User: The target is a YopX protein domain-containing protein from Bacteroidota, possibly just one domain of it, and the binder is a nanobody.

Target sequence: MSIDLTGKRVLRLTLSKKPFEVMVTGEKDFEHRKKGKWIESRLFDKKGNKRDYDLVLFFNGYGNDKPYFIVEYKGFEVYDKCVSLMSFYNGLTVDARIGDYIIQLGKILEIGNYDNRKHTSL

Starting design: EVQLLESGGGEVQPGGSLRLSCAASGFTISDYIMSWYRQAPGKQREWVSTITEADVTVYAESVKGRFTISRDNAKNTLYLQMSSLRAEDTAVYYCAAKKIPPKKTSSDLGYSLRYWGQGTLVTVKP

Co-folded model of the target and the binder:
Amino acid sequence: MSIDLTGKRVLRLTLSKKPFEVMVTGEKDFEHRKKGKWIESRLFDKKGNKRDYDLVLFFNGYGNDKPYFIVEYKGFEVYDKCVSLMSFYNGLTVDARIGDYIIQLGKILEIGNYDNRKHTSL
Amino acid sequence: EVQLLESGGGEVQPGGSLRLSCAASGFTISDYIMSWYRQAPGKQREWVSTITEADVTVYAESVKGRFTISRDNAKNTLYLQMSSLRAEDTAVYYCAAKKIPPKKTSSDLGYSLRYWGQGTLVTVKP
Repeated sequence: MSIDLTGKRVLRLTLSKKPFEVMVTGEKDFEHRKKGKWIESRLFDKKGNKRDYDLVLFFNGYGNDKPYFIVEYKGFEVYDKCVSLMSFYNGLTVDARIGDYIIQLGKILEIGNYDNRKHTSL
Repeated sequence: EVQLLESGGGEVQPGGSLRLSCAASGFTISDYIMSWYRQAPGKQREWVSTITEADVTVYAESVKGRFTISRDNAKNTLYLQMSSLRAEDTAVYYCAAKKIPPKKTSSDLGYSLRYWGQGTLVTVKP
């Protein structure tokens, strides 16, 4: 990780393979999360105020040396439209429902442990 | 008016090389996420490679180590250097440009403004 995170407010999230694939390219520029205690503890403080962040750090899975990317945080919205399905080129579908959280993303600043230029791949 | 004009396609033998170009006009490519896609006859369009505004590059698994995306901001041109070409790489190749809006509402969810070129044909003879 080459970017300096010192003093930055960082939201740390984990993605499965399909969301990671379309988000690391910028094709999907948001993250959808259903209502739940874990995500709400990350989006709201104990007084119910929205937390603010500078960056989002996404990992593909858990453990060491995972693929990751760092992206600008642009806030979140509570979804208020009836949109039943969104589809992406890798077969990912997103079914956003009223009351779900939509985390808004900006520029992708860094991708790491996602080396796709190696010639030794057989 | 925004335009993307691909060139450099043609016929090549297996193992050969081609360099595709995508000349952009009406916008500054350094402000955009630039991508290559391809579509083989009878198949769905597939993503090939992307270069971000921060010059971060990423590739589809099928082309890693063989293709290189780059851009020349002074010429406002995107490139795809293709090497070790295979019959499976035969397709029409499309240049695409995307800009993330500075602000989005819930109703814009999933929508991406994207410009497409008309494509350039690459044929790798069997």

How does the nanobody sit?

Reply: Its CDR3 loop pairs Lys98 and Lys104 with target Asp29 and Arg114 with target Glu27, while binder Leu109 nestles among target Phe30, Tyr79, Met86 and Ile102. CDR1 touches target Gly26, and CDR2 lies along target Thr25, Ile111, Tyr114 and Arg117. Framework residues, including Tyr37 and Trp47, also take part.

All structures here are modeled, and all outcomes are predictions from them, not measurements. Numbering runs sequentially along each chain, not by an antibody scheme.

User: Call the best design so far the parent sequence. Does the binder swap Lys104Arg/Tyr111Val improve recognition of the target?

Reply: Yes, predicted recognition improves, and this becomes the parent sequence. Arg104 keeps the salt bridge to target Asp29 and adds a backbone hydrogen bond with target Gln104. Binder Lys98 and Pro101 also settle against that aspartate. Binder position 111 makes no lasting contact before or after, but the swaps come together, so neither gets sole credit.

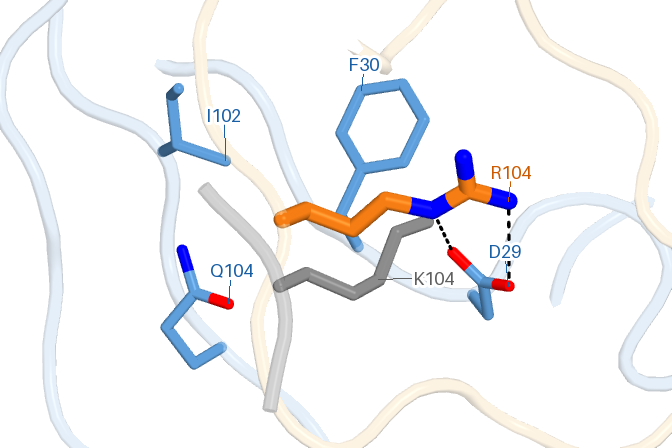
Lys104Arg near target Asp29, Phe30, Ile102 and Gln104, with the old side chain gray, the new one orange and target residues blue. Throughout, dashed lines are the polar contacts of just the one model drawn; the text goes by what most predictions agree on, which may be fewer bonds.

User: Does the Ile100Tyr/Arg104Tyr design hold the target more tightly?

Reply: Seemingly not; its predicted grip loosens greatly. In the parent sequence, Ile100 touches target Asp29 and Arg104 pairs with its charge. The new design cannot be placed reliably, so lost charge and added bulk are only possible explanations.

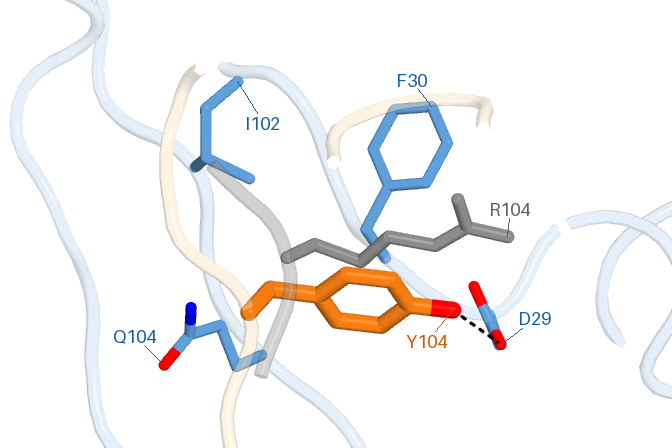
Arg104Tyr beside target Asp29, Phe30, Ile102 and Gln104.

User: Is Lys103Arg predicted to improve on the parent sequence?

Reply: No, the two come out roughly equal, and lysine stays. Both side chains lie against target Glu77 and form a salt bridge with it, suggesting that either positive group serves.

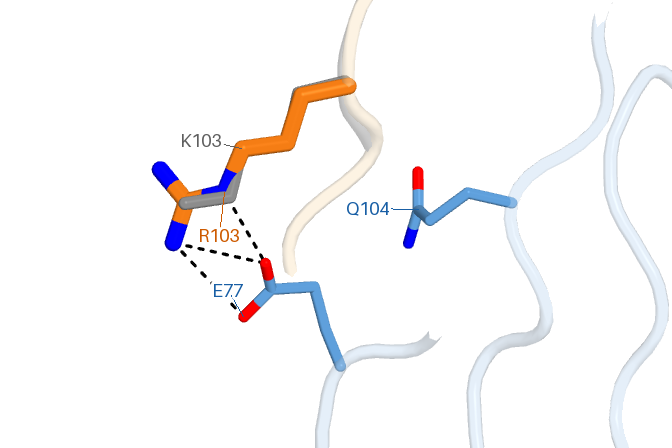
Lys103Arg with target Glu77 and Gln104.

User: How does Val58Leu/Leu109Ala affect predicted binding?

Reply: Negatively, and by a lot. The parent's Val58 touches target Thr25 and Tyr114, and its Leu109 fills the hydrophobic patch around target Phe30. Alanine probably leaves that patch underfilled, but no dependable pose emerges, and the longer residue at 58 may share the blame.

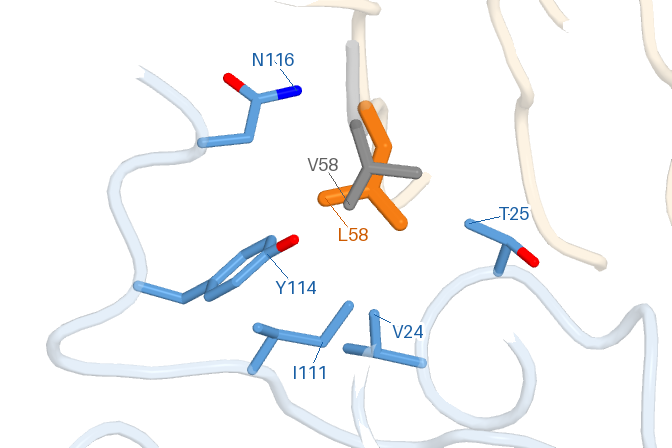
Val58Leu among target Val24, Thr25, Ile111, Tyr114 and Asn116.

User: Does Arg104Phe confer improved recognition?

Reply: No, predicted recognition worsens sharply. Phenylalanine has no charge with which to replace arginine's salt bridge to target Asp29. That is a likely cause, although the design's placement is too uncertain to show new contacts.

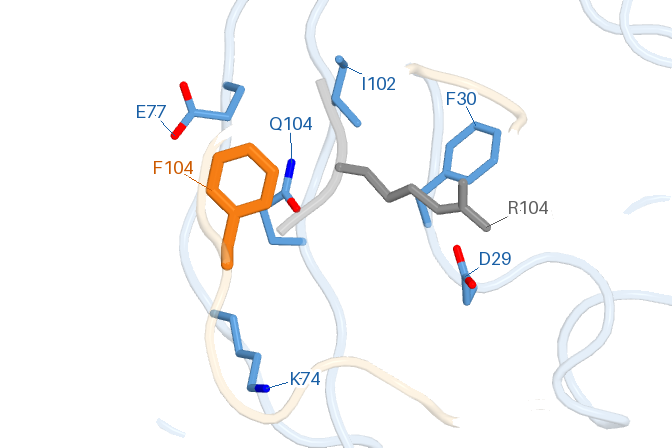
Arg104Phe laid onto the earlier design's pose, near target Asp29, Phe30, Glu77 and Gln104.

User: Does Thr50Ile/Ile100Leu hold on more tightly?

Reply: Seemingly not; its modeled grip loosens. Ile50 touches target Thr25 as threonine does. Leu100 keeps target Asp29 and also reaches target Gly106, while binder Pro101 loses contact with the aspartate. These small changes do not clearly explain the decline.

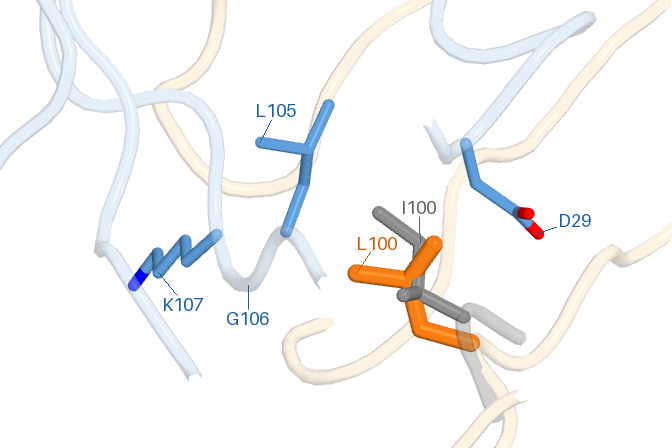
Ile100Leu near target Asp29, Leu105, Gly106 and Lys107.

User: Is Val56Tyr expected to be an improvement?

Reply: Yes, a predicted improvement, and it is carried forward. Valine touches only target Ile111, whereas tyrosine spans target Glu110, Ile111 and Lys118. Binder Asp55 and Thr57 gain backbone-to-backbone hydrogen bonds with target His119 and Arg117, and binder Ala54 meets target Leu109, though binder Val58 leaves target Thr25. The broad ring seems to help seat CDR2 along this stretch.

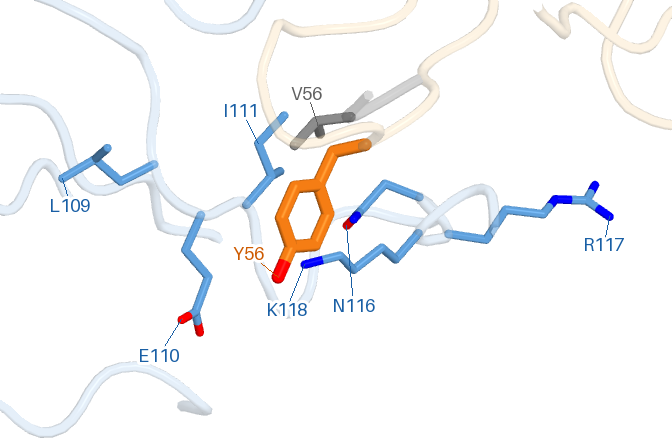
Val56Tyr beside target Glu110, Ile111, Arg117 and Lys118.

User: What is the effect of Ala54Glu on predicted binding?

Reply: Positive, so it joins the parent sequence. Glutamate keeps alanine's contact with target Leu109 and adds packing and a salt bridge with target Lys107, plus a backbone hydrogen bond with target Lys118. The charge pairing, the backbone bond or both may account for the gain.

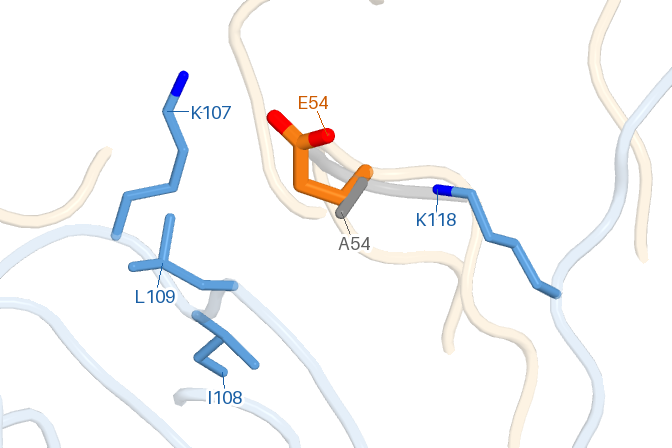
Ala54Glu with target Lys107, Ile108, Leu109 and Lys118.

User: Does Arg104Tyr alone improve recognition?

Reply: No, computed recognition is far worse. Tyrosine keeps the backbone bond with target Gln104 and both touches and hydrogen-bonds to target Asp29, but the salt bridge is gone. Binder Pro101 and Arg114 also lose packing against target Asp29 and Glu27, respectively. A neutral hydrogen bond appears to be a poor substitute for a charge pair here.

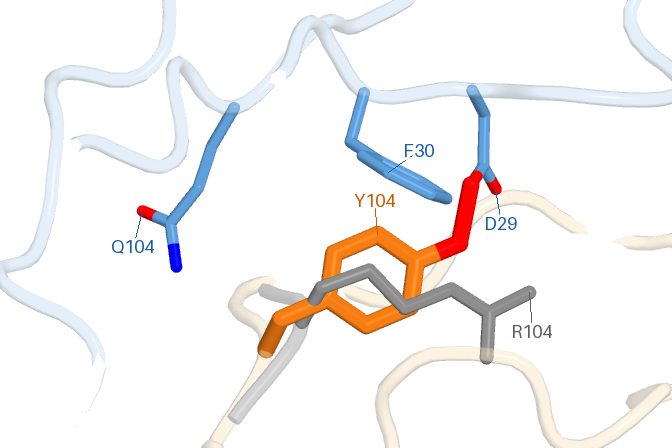
Arg104Tyr next to target Asp29, Phe30 and Gln104.

User: Does the Tyr56Thr/Arg104Tyr design grip more tightly?

Reply: Seemingly not; its predicted hold is much weaker, with no trustworthy pose. It gives up both the ring that spans target Glu110, Ile111 and Lys118 and a charge facing target Asp29. Since Arg104Tyr is so costly alone, threonine's share is unclear.

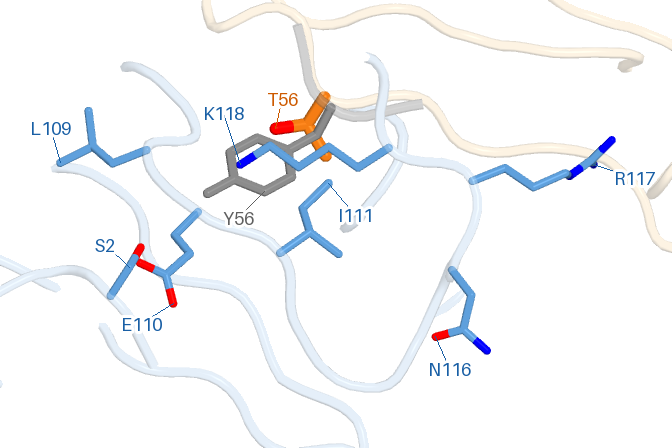
Tyr56Thr near target Glu110, Ile111, Arg117 and Lys118.

User: Is Leu109Val predicted to do better than the parent sequence?

Reply: No, it is a step backward. Valine still meets target Phe30, Met86 and Ile102 but no longer reaches target Tyr79. Binder Pro101, Lys103 and Arg114 lose some packing too, although binder Val58 regains target Thr25. Being one carbon smaller, valine probably covers too little of the patch.

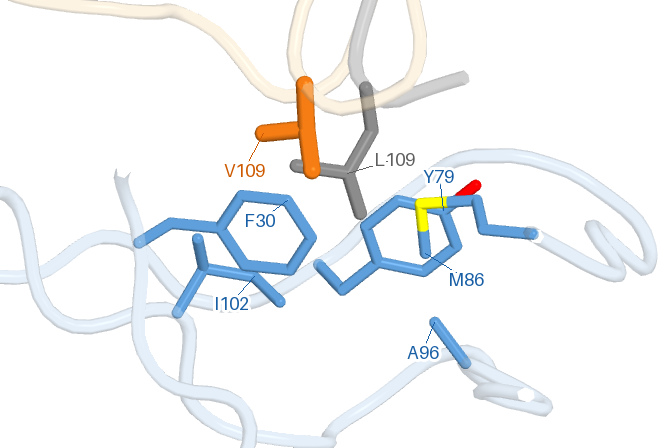
Leu109Val among target Phe30, Tyr79, Met86, Ala96 and Ile102.

User: What is the predicted effect of Ile33Leu/Arg114Phe on binding?

Reply: Positive, and both swaps are kept. Ile33 only grazes the target, whereas Leu33 rests on target Thr25 and Gly26. Phe114 lies against target Glu27 without arginine's salt bridge. Binder Thr50 gains a hydrogen bond to the backbone of target Thr25, and binder Thr52 and Val58 pick up target Ile108 and Val24.

In exchange, binder Glu54 loses target Lys107, salt bridge included, and binder Lys98 loses its bond to the backbone of target Glu27. Closer packing may outweigh those losses, but the two swaps cannot be judged separately.

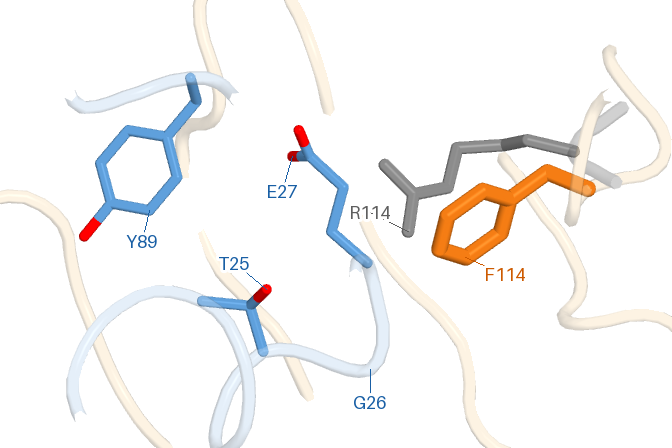
Arg114Phe beside target Thr25, Gly26, Glu27 and Tyr89.

User: Does Ile100Tyr/Leu109Ile confer better recognition?

Reply: No; predicted recognition is about the same, and the parent sequence stands. Ile109 reaches the same four target residues as leucine. Ile100 has no stable contact in this parent, while Tyr100 meets target Gly106 and Lys107. Binder Asp31 gains a backbone bond with that lysine, and binder Lys103 leaves target Gln104. The added contacts bring no net benefit.

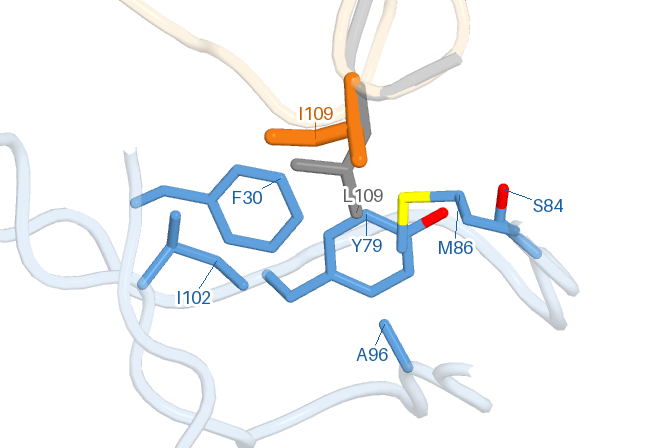
Leu109Ile with target Phe30, Tyr79, Met86 and Ile102.

User: Does Leu109Ile/Leu113Thr hold the target more firmly?

Reply: Seemingly not; its modeled grip stays similar, and neither swap is kept. Isoleucine again covers the hydrophobic patch. Leu113 lies against target Glu27 and Asp29, whereas threonine only brushes the latter, and binder Thr57 loses its backbone pairing with target Arg117. Those losses appear tolerable in this combination.

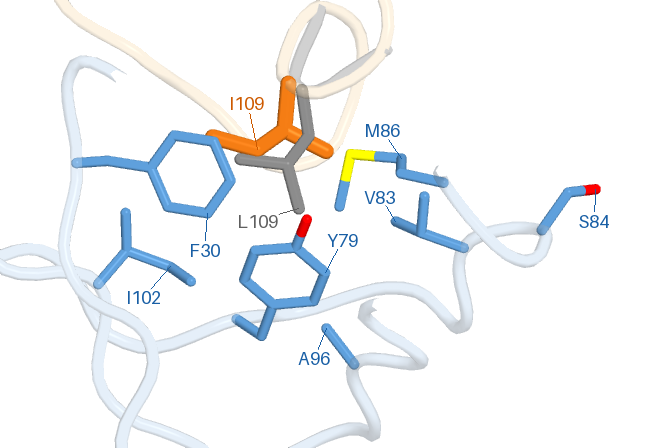
Leu109Ile amid target Phe30, Tyr79, Val83, Met86 and Ile102.

User: Is Val58Trp/Lys103Asn an expected improvement?

Reply: No, the prediction is a large step backward. Tryptophan keeps valine's partners, target Val24, Tyr114 and Asn116, adds target Thr25 and Ile111, and hydrogen-bonds to the Val24 backbone. Yet binder Thr50 and Thr52 lose target Thr25 and Ile108, and Asn103 gives up lysine's contacts with target Glu77 and Gln104. The bulky ring may displace its neighbors, the missing Glu77 salt bridge may matter, or both.

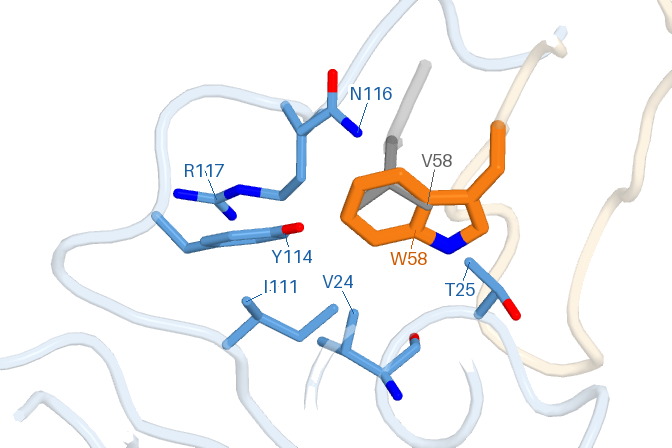
Val58Trp among target Val24, Thr25, Ile111, Tyr114 and Asn116.

User: What is the effect of Arg104Leu on computed binding?

Reply: Negative. Leucine touches target Gln104 but loses the backbone bond with it and the salt bridge to target Asp29. Binder Lys103 also leaves target Gln104, and binder Ser106 loses its bond to the backbone of target Asp80. Aliphatic and aromatic replacements both fall short, which points to a need for charge.

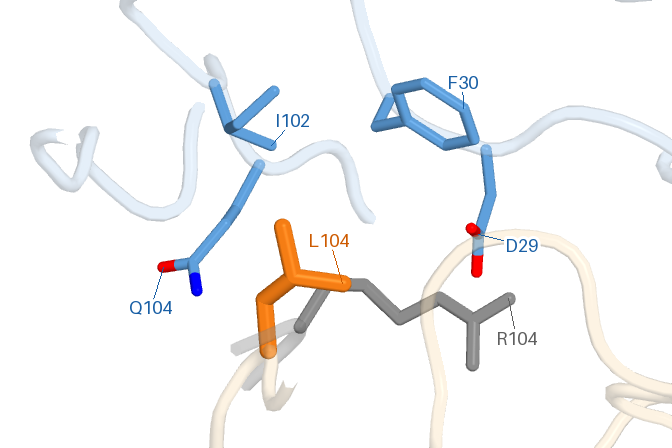
Arg104Leu near target Asp29, Phe30, Ile102 and Gln104.

User: Does Ser106Pro improve recognition of the target?

Reply: No; predicted recognition is essentially unaffected, and serine stays. Serine touches target Tyr79, Asp80 and Lys81 and hydrogen-bonds to the aspartate, while proline keeps only the tyrosine contact. Those bonds may be worth little, perhaps because water can replace them.

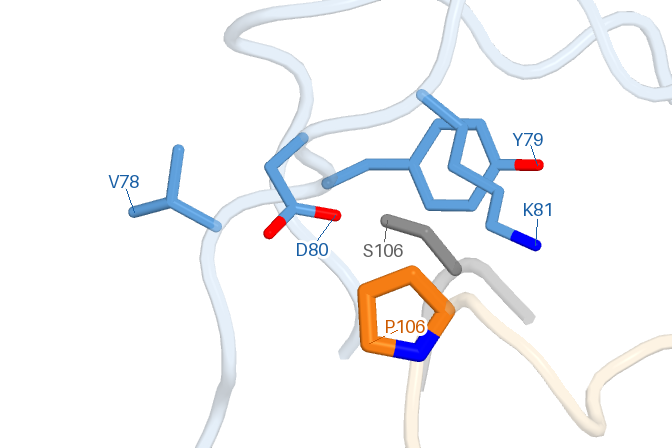
Ser106Pro beside target Val78, Tyr79, Asp80 and Lys81.

User: Does the Tyr56Leu design hold on more tightly?

Reply: Seemingly not; its predicted grip loosens. Leucine keeps target Glu110 and Ile111 but trades target Lys118 for target Ile108 and Leu109, and the pose shifts. Binder Asp55 loses its backbone pairing with target His119, and binder Leu33 and Thr52 lose target Thr25 and Ile108. Like valine, leucine seems unable to seat the loop as tyrosine does.

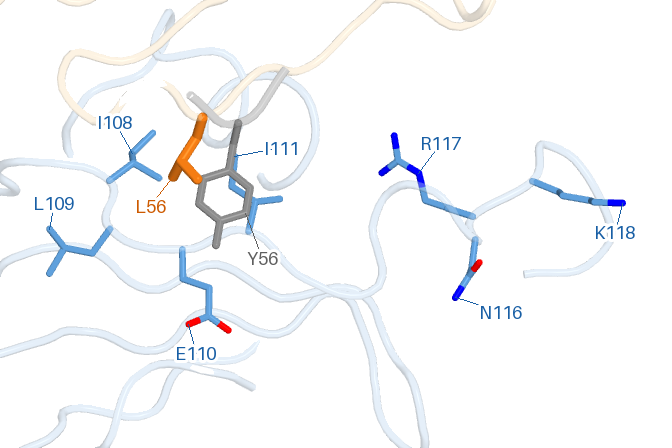
Tyr56Leu with target Ile108, Leu109, Glu110, Ile111 and Lys118.

User: Which design is best overall?

Reply: The one carrying Ile33Leu/Ala54Glu/Val56Tyr/Lys104Arg/Tyr111Val/Arg114Phe. It is predicted to bind far better than the starting design, and its interface is modeled with confidence.

Final sequence: EVQLLESGGGEVQPGGSLRLSCAASGFTISDYLMSWYRQAPGKQREWVSTITEEDYTVYAESVKGRFTISRDNAKNTLYLQMSSLRAEDTAVYYCAAKKIPPKRTSSDLGVSLFYWGQGTLVTVKP

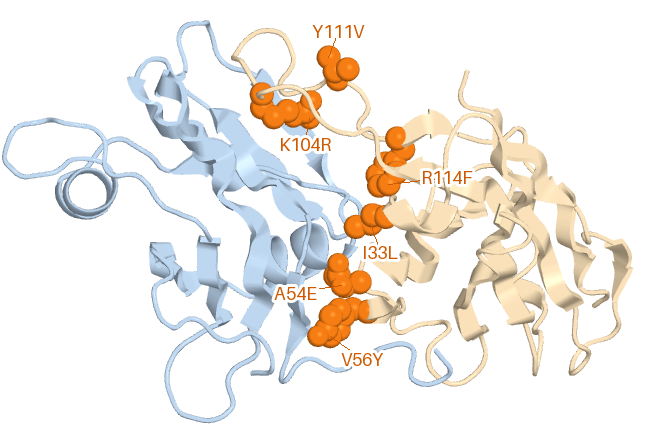
The whole final complex, with the target pale blue, the binder pale orange and side chains that differ from the start as orange spheres.

User: What does this target want from a binder?

Reply: The predictions favor three main features. One is a positive side chain at binder position 104, arginine in the best design, facing target Asp29 alongside binder Lys98. Another is leucine at binder 109, or apparently isoleucine, large enough to cover target Phe30, Tyr79, Met86 and Ile102. The third is tyrosine at binder 56, lying across target Glu110, Ile111 and Lys118 while the neighboring backbone pairs with target Arg117 and His119.

They also favor binder Glu54 and, as a pair, binder Leu33 and Phe114 against target Thr25 to Glu27. Lysine or arginine at binder 103 suits target Glu77. Salt bridges are not all alike, however: the best design does without the earlier ones to target Glu27 and Lys107.

On the binder, the predictions argue against uncharged residues at 104, especially aromatic ones, against shrinking 109, and against smaller aliphatic residues at 56. Enlarging 58 looks risky too, though that evidence comes only from paired swaps. Extra contacts are not enough in themselves, particularly when neighboring residues lose theirs.